The target is 3-hydroxybutyryl-CoA dehydrogenase from Geobacillus, and the sequence used here may represent just one domain of it. The binding site is a mostly helical surface, mixing charged and nonpolar side chains, with a short stretch of strand at one edge.

Target sequence: MAETIAVIGAGVMGSGIAQTAAMAGKTVHFYDVSETALQNGLASVEKSLRRFVKAGQLSEQEAEAALGRIRPATGSARRSFCASSLKPGI

The binder is an antibody Fv, which starts as: VH: QVQLQQSGAELARPGASVKLSCKATGYIFIMYYMQWVKQRPGQGMEWIGAIFPLSDETRYTQKFKGKATLTADKSSSTAFMQLRSLASEDSAVYYCARGGRIFSPYQAGYWGQGTTLTVSS VL: QAVVTQESALTTSPGETVTLTCRSSTGAVTDGHGVNWVQEKPDHLFTGLIGGTSNRFPGVPARFSGSLIGDKAALTITGAQTEDEAIYFCALVFNDELVFGGGTKLTVL

Here is the predicted structure of the unmutated complex.
């Protein structure tokens, strides 16, 4: 059963957590208040996934699926909250 | 719903340059390739290339290297194609089409309405 | 240089099953060619039907199916309808470039 988690913050640590969870088959709501930080974090994940494929540690299909499990979102005052919890086991 | 809105028709002289645009809505722009295709009347379609807006990685068919330059503006969710050194053979309808994710530029499920370019002396 | 070949024209009738084919000059078509099928209707209306040999894009009617038959890719329309009258392109990937076939004009009479 695939789990859904939230990752708050798209810095180095948050991007690494998002990537690892997505590679493990989890759906990841990947959040930052800064759209630029979020895009930079996603670009970092993309580069890392390409390296795993080049090294033979991940197939292209697996990398594509992993990236697709990451659902980016930016903060919105109108939506009134940030996703703030991680699923148990992280 | 995915929508790709292309810029309006262009009329250009030989030797000029033109920049065509493709505004994307209804999906996360930076997570999918954007492809460009040329169609001339009575002829088949030619794939020009693709860009991945997240990283600005580009791919081109050999014929279009040096002719076309693909760029993307993440903040406006808009892809661009510049064509340089225009000649009569560049007169065509140009389409943008959304590709796939990180390793699948070639999927072509969603298409723009096309931009007609006419190059006349 | 790869050439992708399709029937130039086919005619069918409403309710009939018709199969369009897509051949590669380099040999058998495989899943590795990333087969796409695209429909063009009048006034340059393009709609993607199939990607990855057999995967329908969202919203594409179930009567459209993609497969590999022998050495060719195939688009099958099961129970053709008058609105299916269109030009159908296949596209194959060679050396990280997409190559389109010449298109098949399908007439539904």
């Amino acid at each position: 059963m695939a789990e859904t988690i939230a990752v708050i913050g798209a810095g180095v640590m948050g991007s690494g957590i998002a990537q690892t969870a997505a590679m493990a088959g989890k759906t990841v709501h990947f959040y930052d208040v800064s759209e630029t930080a979020l895009q930079n974090g996603l670009a970092s994940v993309e580069k890392s996934l390409r390296r795993f494929v080049k090294a033979g540690q991940l197939s292209e299909q697996e990398a594509e699926a992993a990236l697709g499990r990451i659902r980016p979102a930016t903060g919105s005052a109108r939506r009134s909250f940030c996703a703030s919890s991680l699923k148990p086991g992280i | 719903q995915v929508q790709l809105q292309q810029s309006g028709a262009e009329l250009a002289r030989p030797g000029a340059s033109v920049k065509l645009s493709c505004k994307a809505t209804g999906y996360i722009f930076i997570m999918y390739y954007m492809q460009w295709v040329k169609q001339r009347p009575g002829q088949g379609m030619e794939w020009i290339g693709a860009i991945f807006p997240l990283s600005d990685e580009t791919r081109y068919t050999q014929k279009f290297k040096g002719k076309a330059t693909l760029t993307a503006d993440k903040s406006s969710s808009t892809a661009f194609m510049q064509l340089r050194s225009l000649a009569s053979e560049d007169s065509a309808v140009y389409y943008c089409a959304r590709g796939g994710r990180i390793f699948s530029p070639y999927q072509a499920g969603y298409w723009g309405q096309g931009t007609t370019l006419t190059v006349s002396s | 240089q790869a050439v992708v070949t399709q029937e130039s024209a086919l005619t069918t009738s409403p309710g009939e099953t018709v199969t369009l084919t897509c051949r590669s000059s380099t040999g058998a078509v495989t899943d590795g060619h990333g087969v796409n099928w695209v429909q063009e209707k009048p006034d340059h209306l393009f709609t993607g039907l199939i990607g990855g040999t057999s995967n329908r894009f969202p919203g594409v009617p179930a009567r459209f199916s993609g497969s590999l038959i022998g050495d060719k890719a195939a688009l099958t329309i099961t129970g053709a309808q008058t609105e299916d009258e269109a030009i159908y392109f296949c596209a194959l990937v060679f050396n990280d470039e997409l190559v389109f076939g010449g298109g098949t004009k399908l007439t539904v009479l």

Nothing here has been made or assayed, so all structures and binding effects are computed predictions. The prefixes H: and L: denote the antibody's heavy and light chains, numbered sequentially along each chain, and residues without a prefix belong to the target. The starting contacts all come from the heavy chain, chiefly its three CDR loops. The starting design is the running best until another displaces it.

The first design changes H:isoleucine 28 to asparagine, H:tyrosine 33 to phenylalanine, H:leucine 54 to glutamine and H:serine 55 to asparagine, and is predicted to diminish binding sharply. Originally, H:Ile28 rests on Pro72, H:Tyr33 hydrogen-bonds to Arg50, H:Leu54 lies against Leu42, Ala43 and Glu46, and H:Ser55 hydrogen-bonds to Glu46. The variant has no reliable bound pose. Losing a hydroxyl and making two nonpolar contacts polar could each contribute.

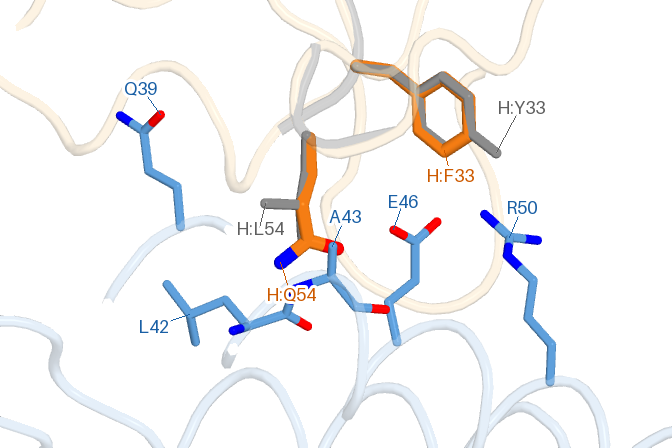
H:Leu54 to glutamine and H:Tyr33 to phenylalanine are overlaid on the earlier pose, with old side chains gray, new ones orange and the target's Leu42, Ala43, Glu46 and Arg50 blue. These views use one predicted model apiece and draw its polar contacts as dashes; the description keeps to bonds found in a majority of the models.

Changing H:leucine 54 to isoleucine and H:phenylalanine 103 to arginine makes predicted binding far weaker, with no dependable pose. In CDR-H3, H:Phe103 packs against Arg50, Val53, Glu60 and Ala63, while its backbone hydrogen-bonds to Glu64. Putting a positive charge beside Arg50 seems the harsher mutation, though the pair is not separated here.

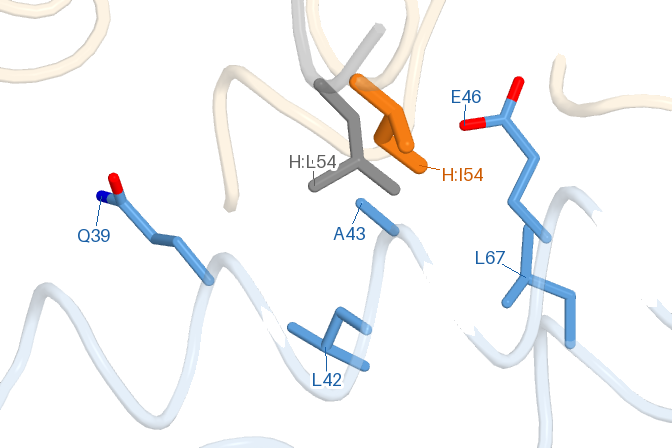
H:Leu54 to isoleucine is overlaid on the earlier pose near Leu42, Ala43 and Glu46.

Mutating H:isoleucine 30 to threonine is expected to reduce affinity. This CDR-H1 isoleucine leans on Gln39, whereas the smaller, more polar threonine keeps no lasting contact. Nonpolar bulk appears useful here.

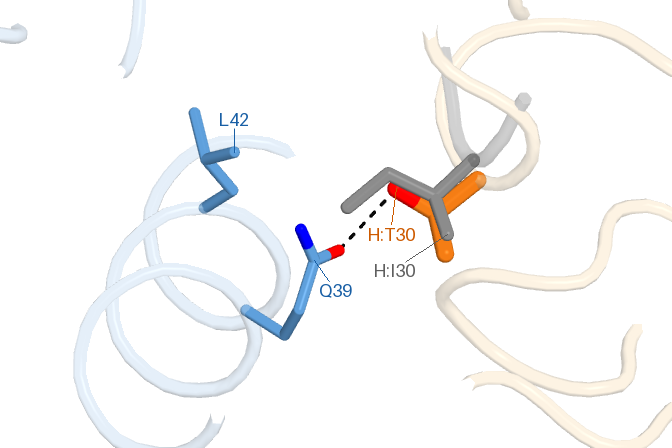
H:Ile30 to threonine is shown with Gln39 and Leu42.

Replacing H:isoleucine 102 with methionine leaves predicted binding about level. The longer, flexible side chain keeps the packing on Glu46, Arg50, Glu64 and Leu67, and adds Leu49 and Ala63, while the backbone bond to Arg50 survives. However, H:Tyr33 loses its hydrogen bond and H:Phe103 loses Ala63, which may cancel the gain. The starting design remains the running best.

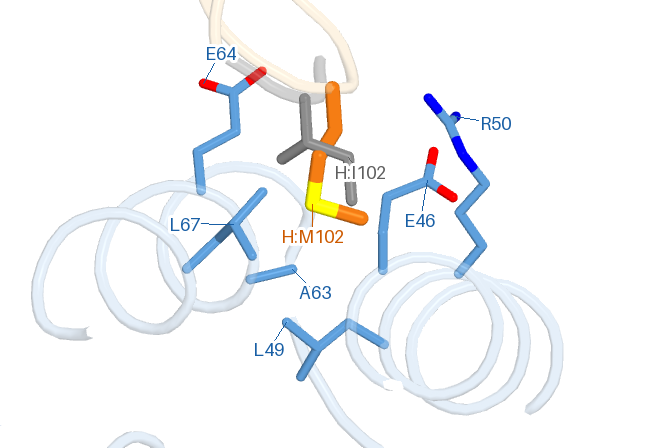
H:Ile102 to methionine is shown among Glu46, Leu49, Arg50, Ala63, Glu64 and Leu67.

The next design takes H:isoleucine 30 to leucine, H:serine 55 to glycine, H:glycine 100 to glutamate and H:serine 104 to arginine, and underperforms heavily in silico. No convincing complex emerges. The serines it removes were hydrogen-bonding to Glu46 and Glu64, and it puts an acid where H:Gly100 only grazed Glu64. Lost bonds and repulsion are both plausible causes.

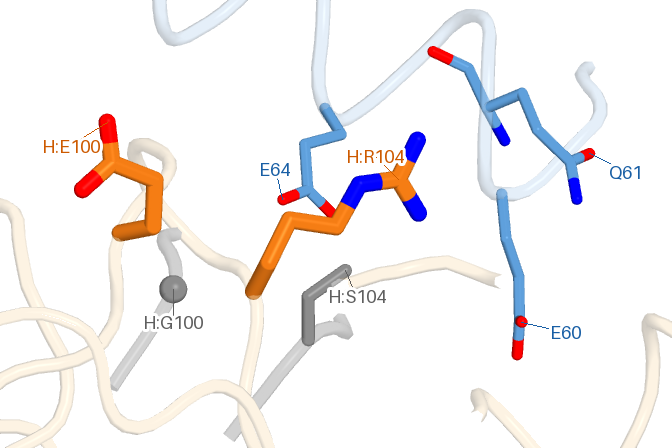
H:Ser104 to arginine and H:Gly100 to glutamate are overlaid on the earlier pose near Glu60, Gln61 and Glu64.

Combining H:leucine 54 to isoleucine, H:serine 55 to threonine, H:glutamate 57 to lysine and H:isoleucine 102 to methionine is predicted to boost binding. In CDR-H2, H:Ile54 keeps Leu42 and Ala43 and trades Glu46 for the nonpolar Leu67. H:Met102 picks up Ala63 as H:Phe103 loses it. Yet H:Thr55 gives up the hydrogen bond to Glu46, and H:Lys57 forfeits a salt bridge with Arg50 without finding a steady partner. The contacts do not readily explain the gain, and methionine alone was neutral. All four mutations enter the running best.

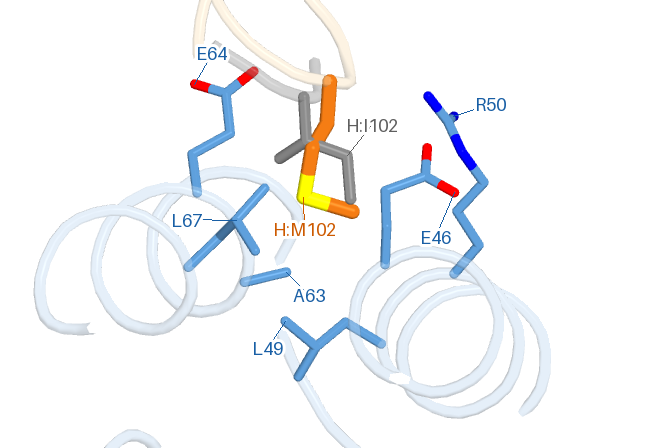
H:Ile102 to methionine is shown with Glu46, Arg50, Ala63, Glu64 and Leu67.

Changing H:phenylalanine 103 to leucine is expected to reduce affinity greatly. The ring was lying against Arg50, Val53, Glu60 and Glu64, and with leucine no trustworthy pose is found. Being hydrophobic is apparently not enough, and the ring's broad, flat shape may matter.

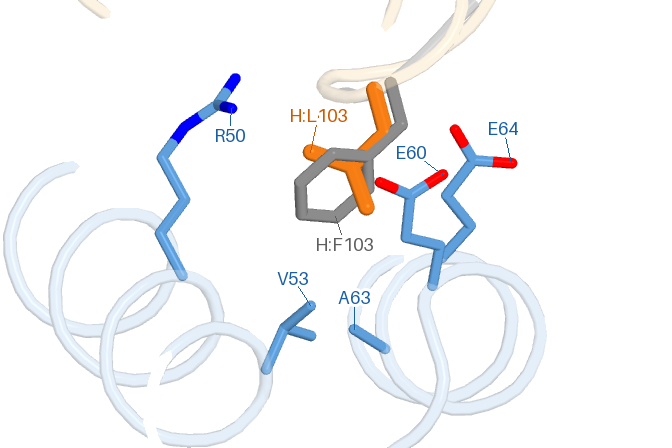
H:Phe103 to leucine is overlaid on the earlier pose among Arg50, Val53, Glu60 and Glu64.

With H:phenylalanine 103 changed to glycine, predicted binding is much weaker, again without a credible pose. Glycine could in principle keep the backbone bond to Glu64, but it removes all the side-chain packing and may loosen the loop.

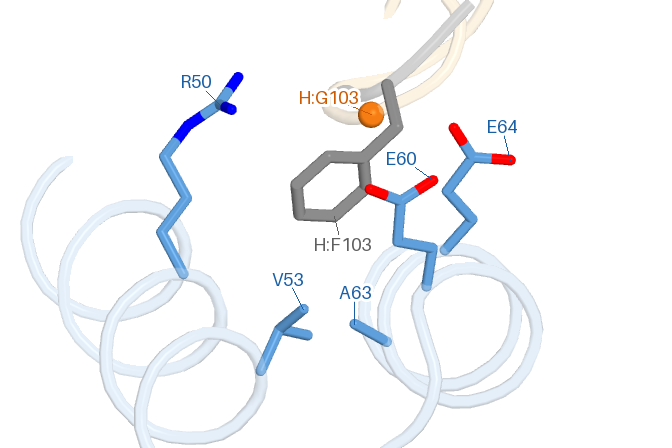
H:Phe103 to glycine is overlaid on the earlier pose among Arg50, Val53, Glu60 and Glu64.

The design with H:phenylalanine 52 to tyrosine outperforms the running best in silico and replaces it. The CDR-H2 ring still packs on Glu46 and now hydrogen-bonds to it too, a likely source of the gain in this pose. Nearby, Leu42 passes from H:Ile54 to H:Met31, and H:Arg101 shifts its packing from Glu64 to Leu67.

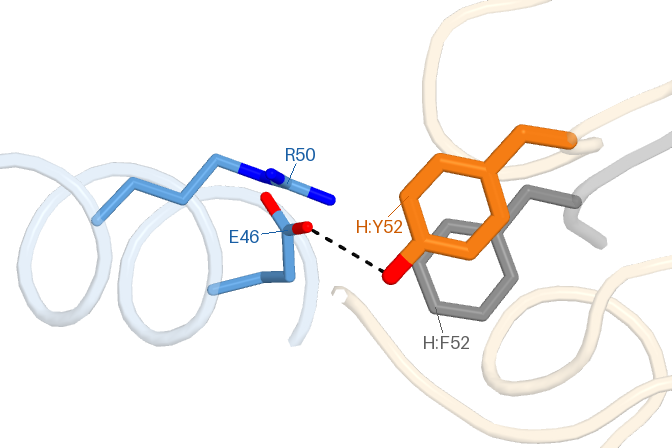
H:Phe52 to tyrosine is shown with Glu46 and Arg50.

Changing H:methionine 31 to isoleucine, H:tyrosine 52 to arginine, H:isoleucine 54 to phenylalanine and H:phenylalanine 103 to aspartate is predicted to diminish binding severely. The pose becomes uncertain. The replaced residues covered Leu42, Ala43, Glu46, Leu67 and the patch around Val53. Aspartate near Glu60 and Glu64 is a natural suspect, but the four effects cannot be disentangled.

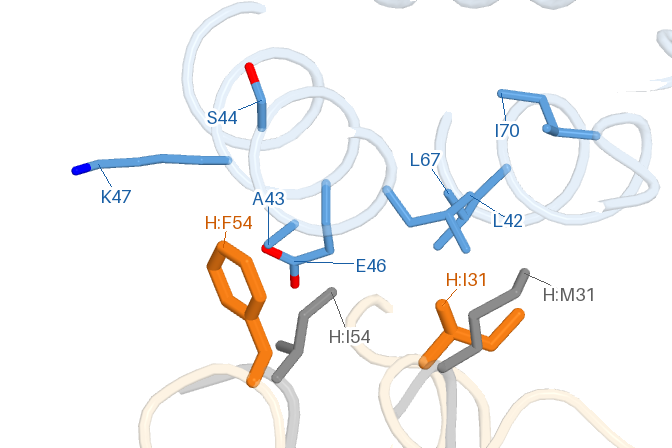
H:Ile54 to phenylalanine and H:Met31 to isoleucine are overlaid on the earlier pose near Leu42, Ala43, Glu46 and Leu67.

Mutating H:isoleucine 28 to aspartate is expected to enhance affinity. Packing on Pro72 gives way to a salt bridge with Arg71 on the strand, and the binder shifts. H:Ile30 moves from Gln39 onto Pro72, H:Met31 exchanges Leu42 for Gly68, and H:Tyr33 hydrogen-bonds to Arg50, while H:Tyr52 loses its bond to Glu46. The new charge pair probably favors this rearrangement, and the design becomes the running best.

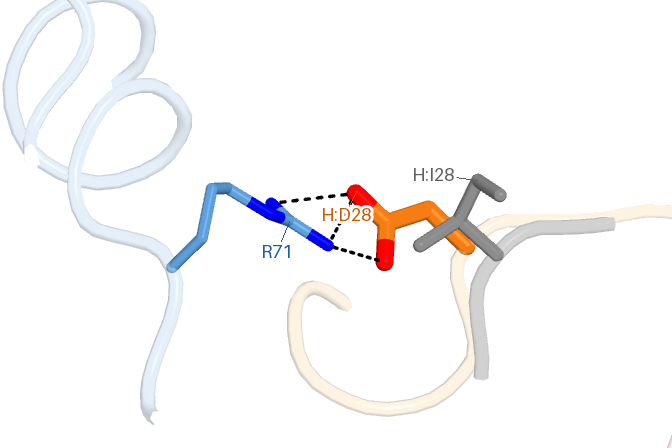
H:Ile28 to aspartate is shown with Arg71, the old binder overlaid on the new pose.

Predicted binding is far weaker after changing H:isoleucine 30 to arginine, H:tyrosine 52 to asparagine, H:methionine 102 to glutamine and H:phenylalanine 103 to tyrosine. No pose can be trusted. Every mutation adds polarity to a packing residue, affecting contacts with Pro72, Leu67, Leu49 and Val53 respectively, so the cost may be shared.

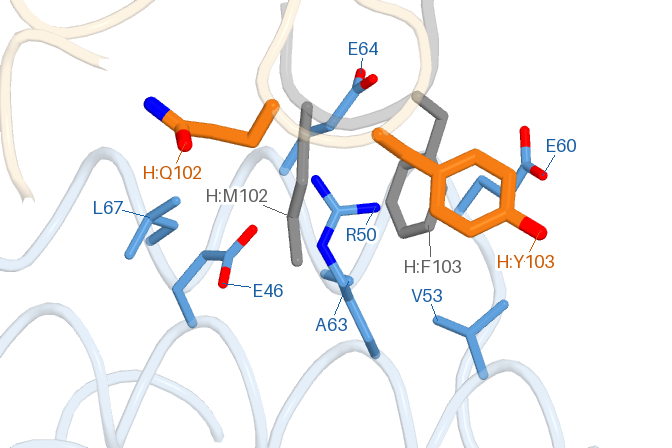
H:Phe103 to tyrosine and H:Met102 to glutamine are overlaid on the earlier pose near Glu46, Arg50, Val53, Ala63 and Glu64.

Another design changes H:isoleucine 30 to valine, H:tyrosine 33 to arginine, H:tyrosine 52 to valine and H:aspartate 56 to glutamate, and underperforms by a wide margin in silico. It too lacks a reliable pose. Valine shrinks the side chains resting on Pro72 and on Glu46 and Leu67, while the other mutations alter the hydrogen-bond partners of Arg50 and Gln39. No single cause can be assigned.

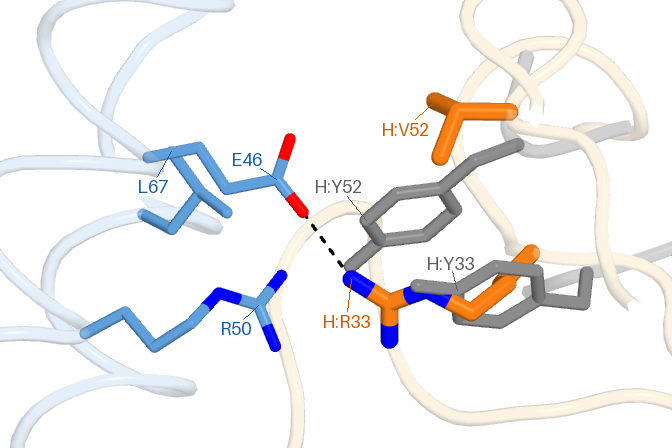
H:Tyr33 to arginine and H:Tyr52 to valine are shown with Glu46, Arg50 and Leu67.

Returning H:tyrosine 52 to phenylalanine while changing H:aspartate 56 to glycine is predicted to boost binding. The ring keeps Glu46 and Leu67, and since tyrosine no longer bonded to Glu46, its hydroxyl may have become dispensable. Glycine gives up the hydrogen bond to Gln39 and scarcely reaches it, but H:Thr55 gains Leu42 and the framework residue H:Lys74 gains Pro72. A more flexible loop may settle closer, though neither mutation is isolated. Both are carried forward.

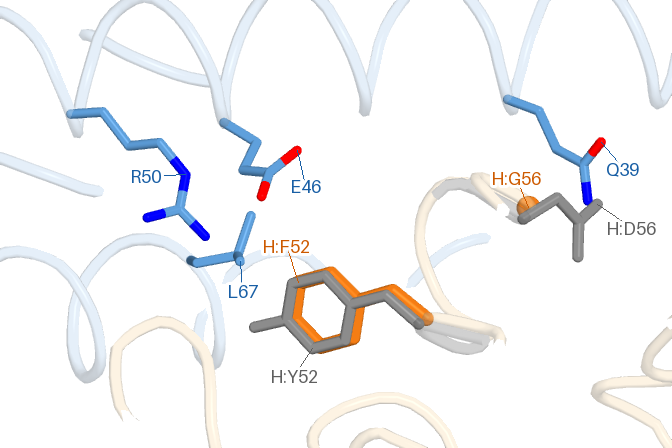
H:Tyr52 to phenylalanine and H:Asp56 to glycine are shown with Gln39, Glu46, Arg50 and Leu67.

Changing H:tyrosine 33 to arginine by itself makes little difference to predicted binding. The hydrogen bond to Arg50 is replaced by a salt bridge with Glu46, but the new positive charge also sits near Arg50. Attraction and repulsion may balance, and the running best keeps tyrosine.

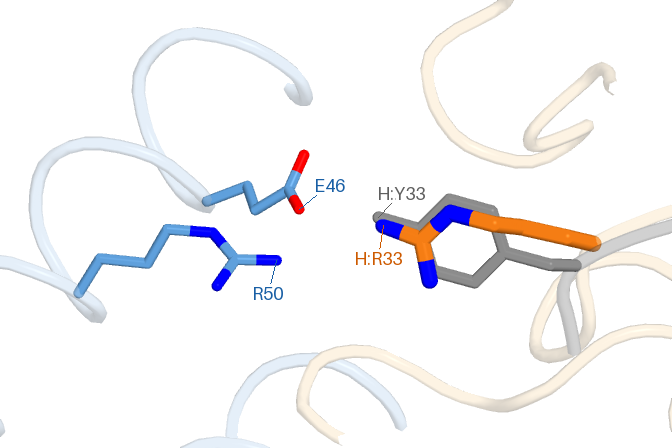
H:Tyr33 to arginine is shown with Glu46 and Arg50.

The best design overall carries H:Asp28, H:Ile54, H:Thr55, H:Gly56, H:Lys57 and H:Met102. It has a confidently modelled interface and far stronger predicted binding than the start.

Final sequence: VH: QVQLQQSGAELARPGASVKLSCKATGYDFIMYYMQWVKQRPGQGMEWIGAIFPITGKTRYTQKFKGKATLTADKSSSTAFMQLRSLASEDSAVYYCARGGRMFSPYQAGYWGQGTTLTVSS VL: QAVVTQESALTTSPGETVTLTCRSSTGAVTDGHGVNWVQEKPDHLFTGLIGGTSNRFPGVPARFSGSLIGDKAALTITGAQTEDEAIYFCALVFNDELVFGGGTKLTVL

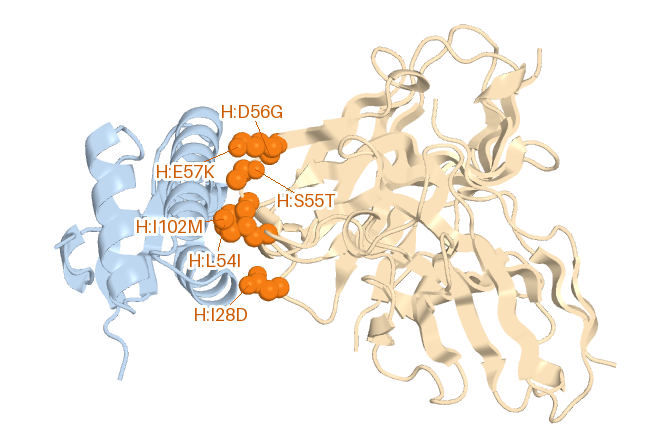
The final complex shows the target in pale blue, the binder in pale orange and side chains that differ from the start as orange spheres.

The predictions favor a nonpolar core ringed by complementary charges. H:Phe103 covers the patch around Arg50, Val53 and Ala63, with methionine or isoleucine beside it at H:102, and their backbones hydrogen-bond to Glu64 and Arg50 respectively. An aromatic ring at H:52 meets Glu46 and Leu67, while nonpolar side chains at H:30, H:31 and H:54 cover Pro72, Leu67 and Leu42. Around this core, an acid at H:28 pairs with Arg71 and H:Tyr33 bonds to Arg50. In the final model, H:Lys57, H:Lys74 and H:Arg101 also pair with Glu46, Glu35 and Glu64, though none is tested alone.

Above all, the predictions argue against replacing H:Phe103, since every design that does so loses a reliable pose. They also disfavor threonine at H:30 and making several packing residues polar at once, and they suggest little benefit from a salt bridge that brings like charges together.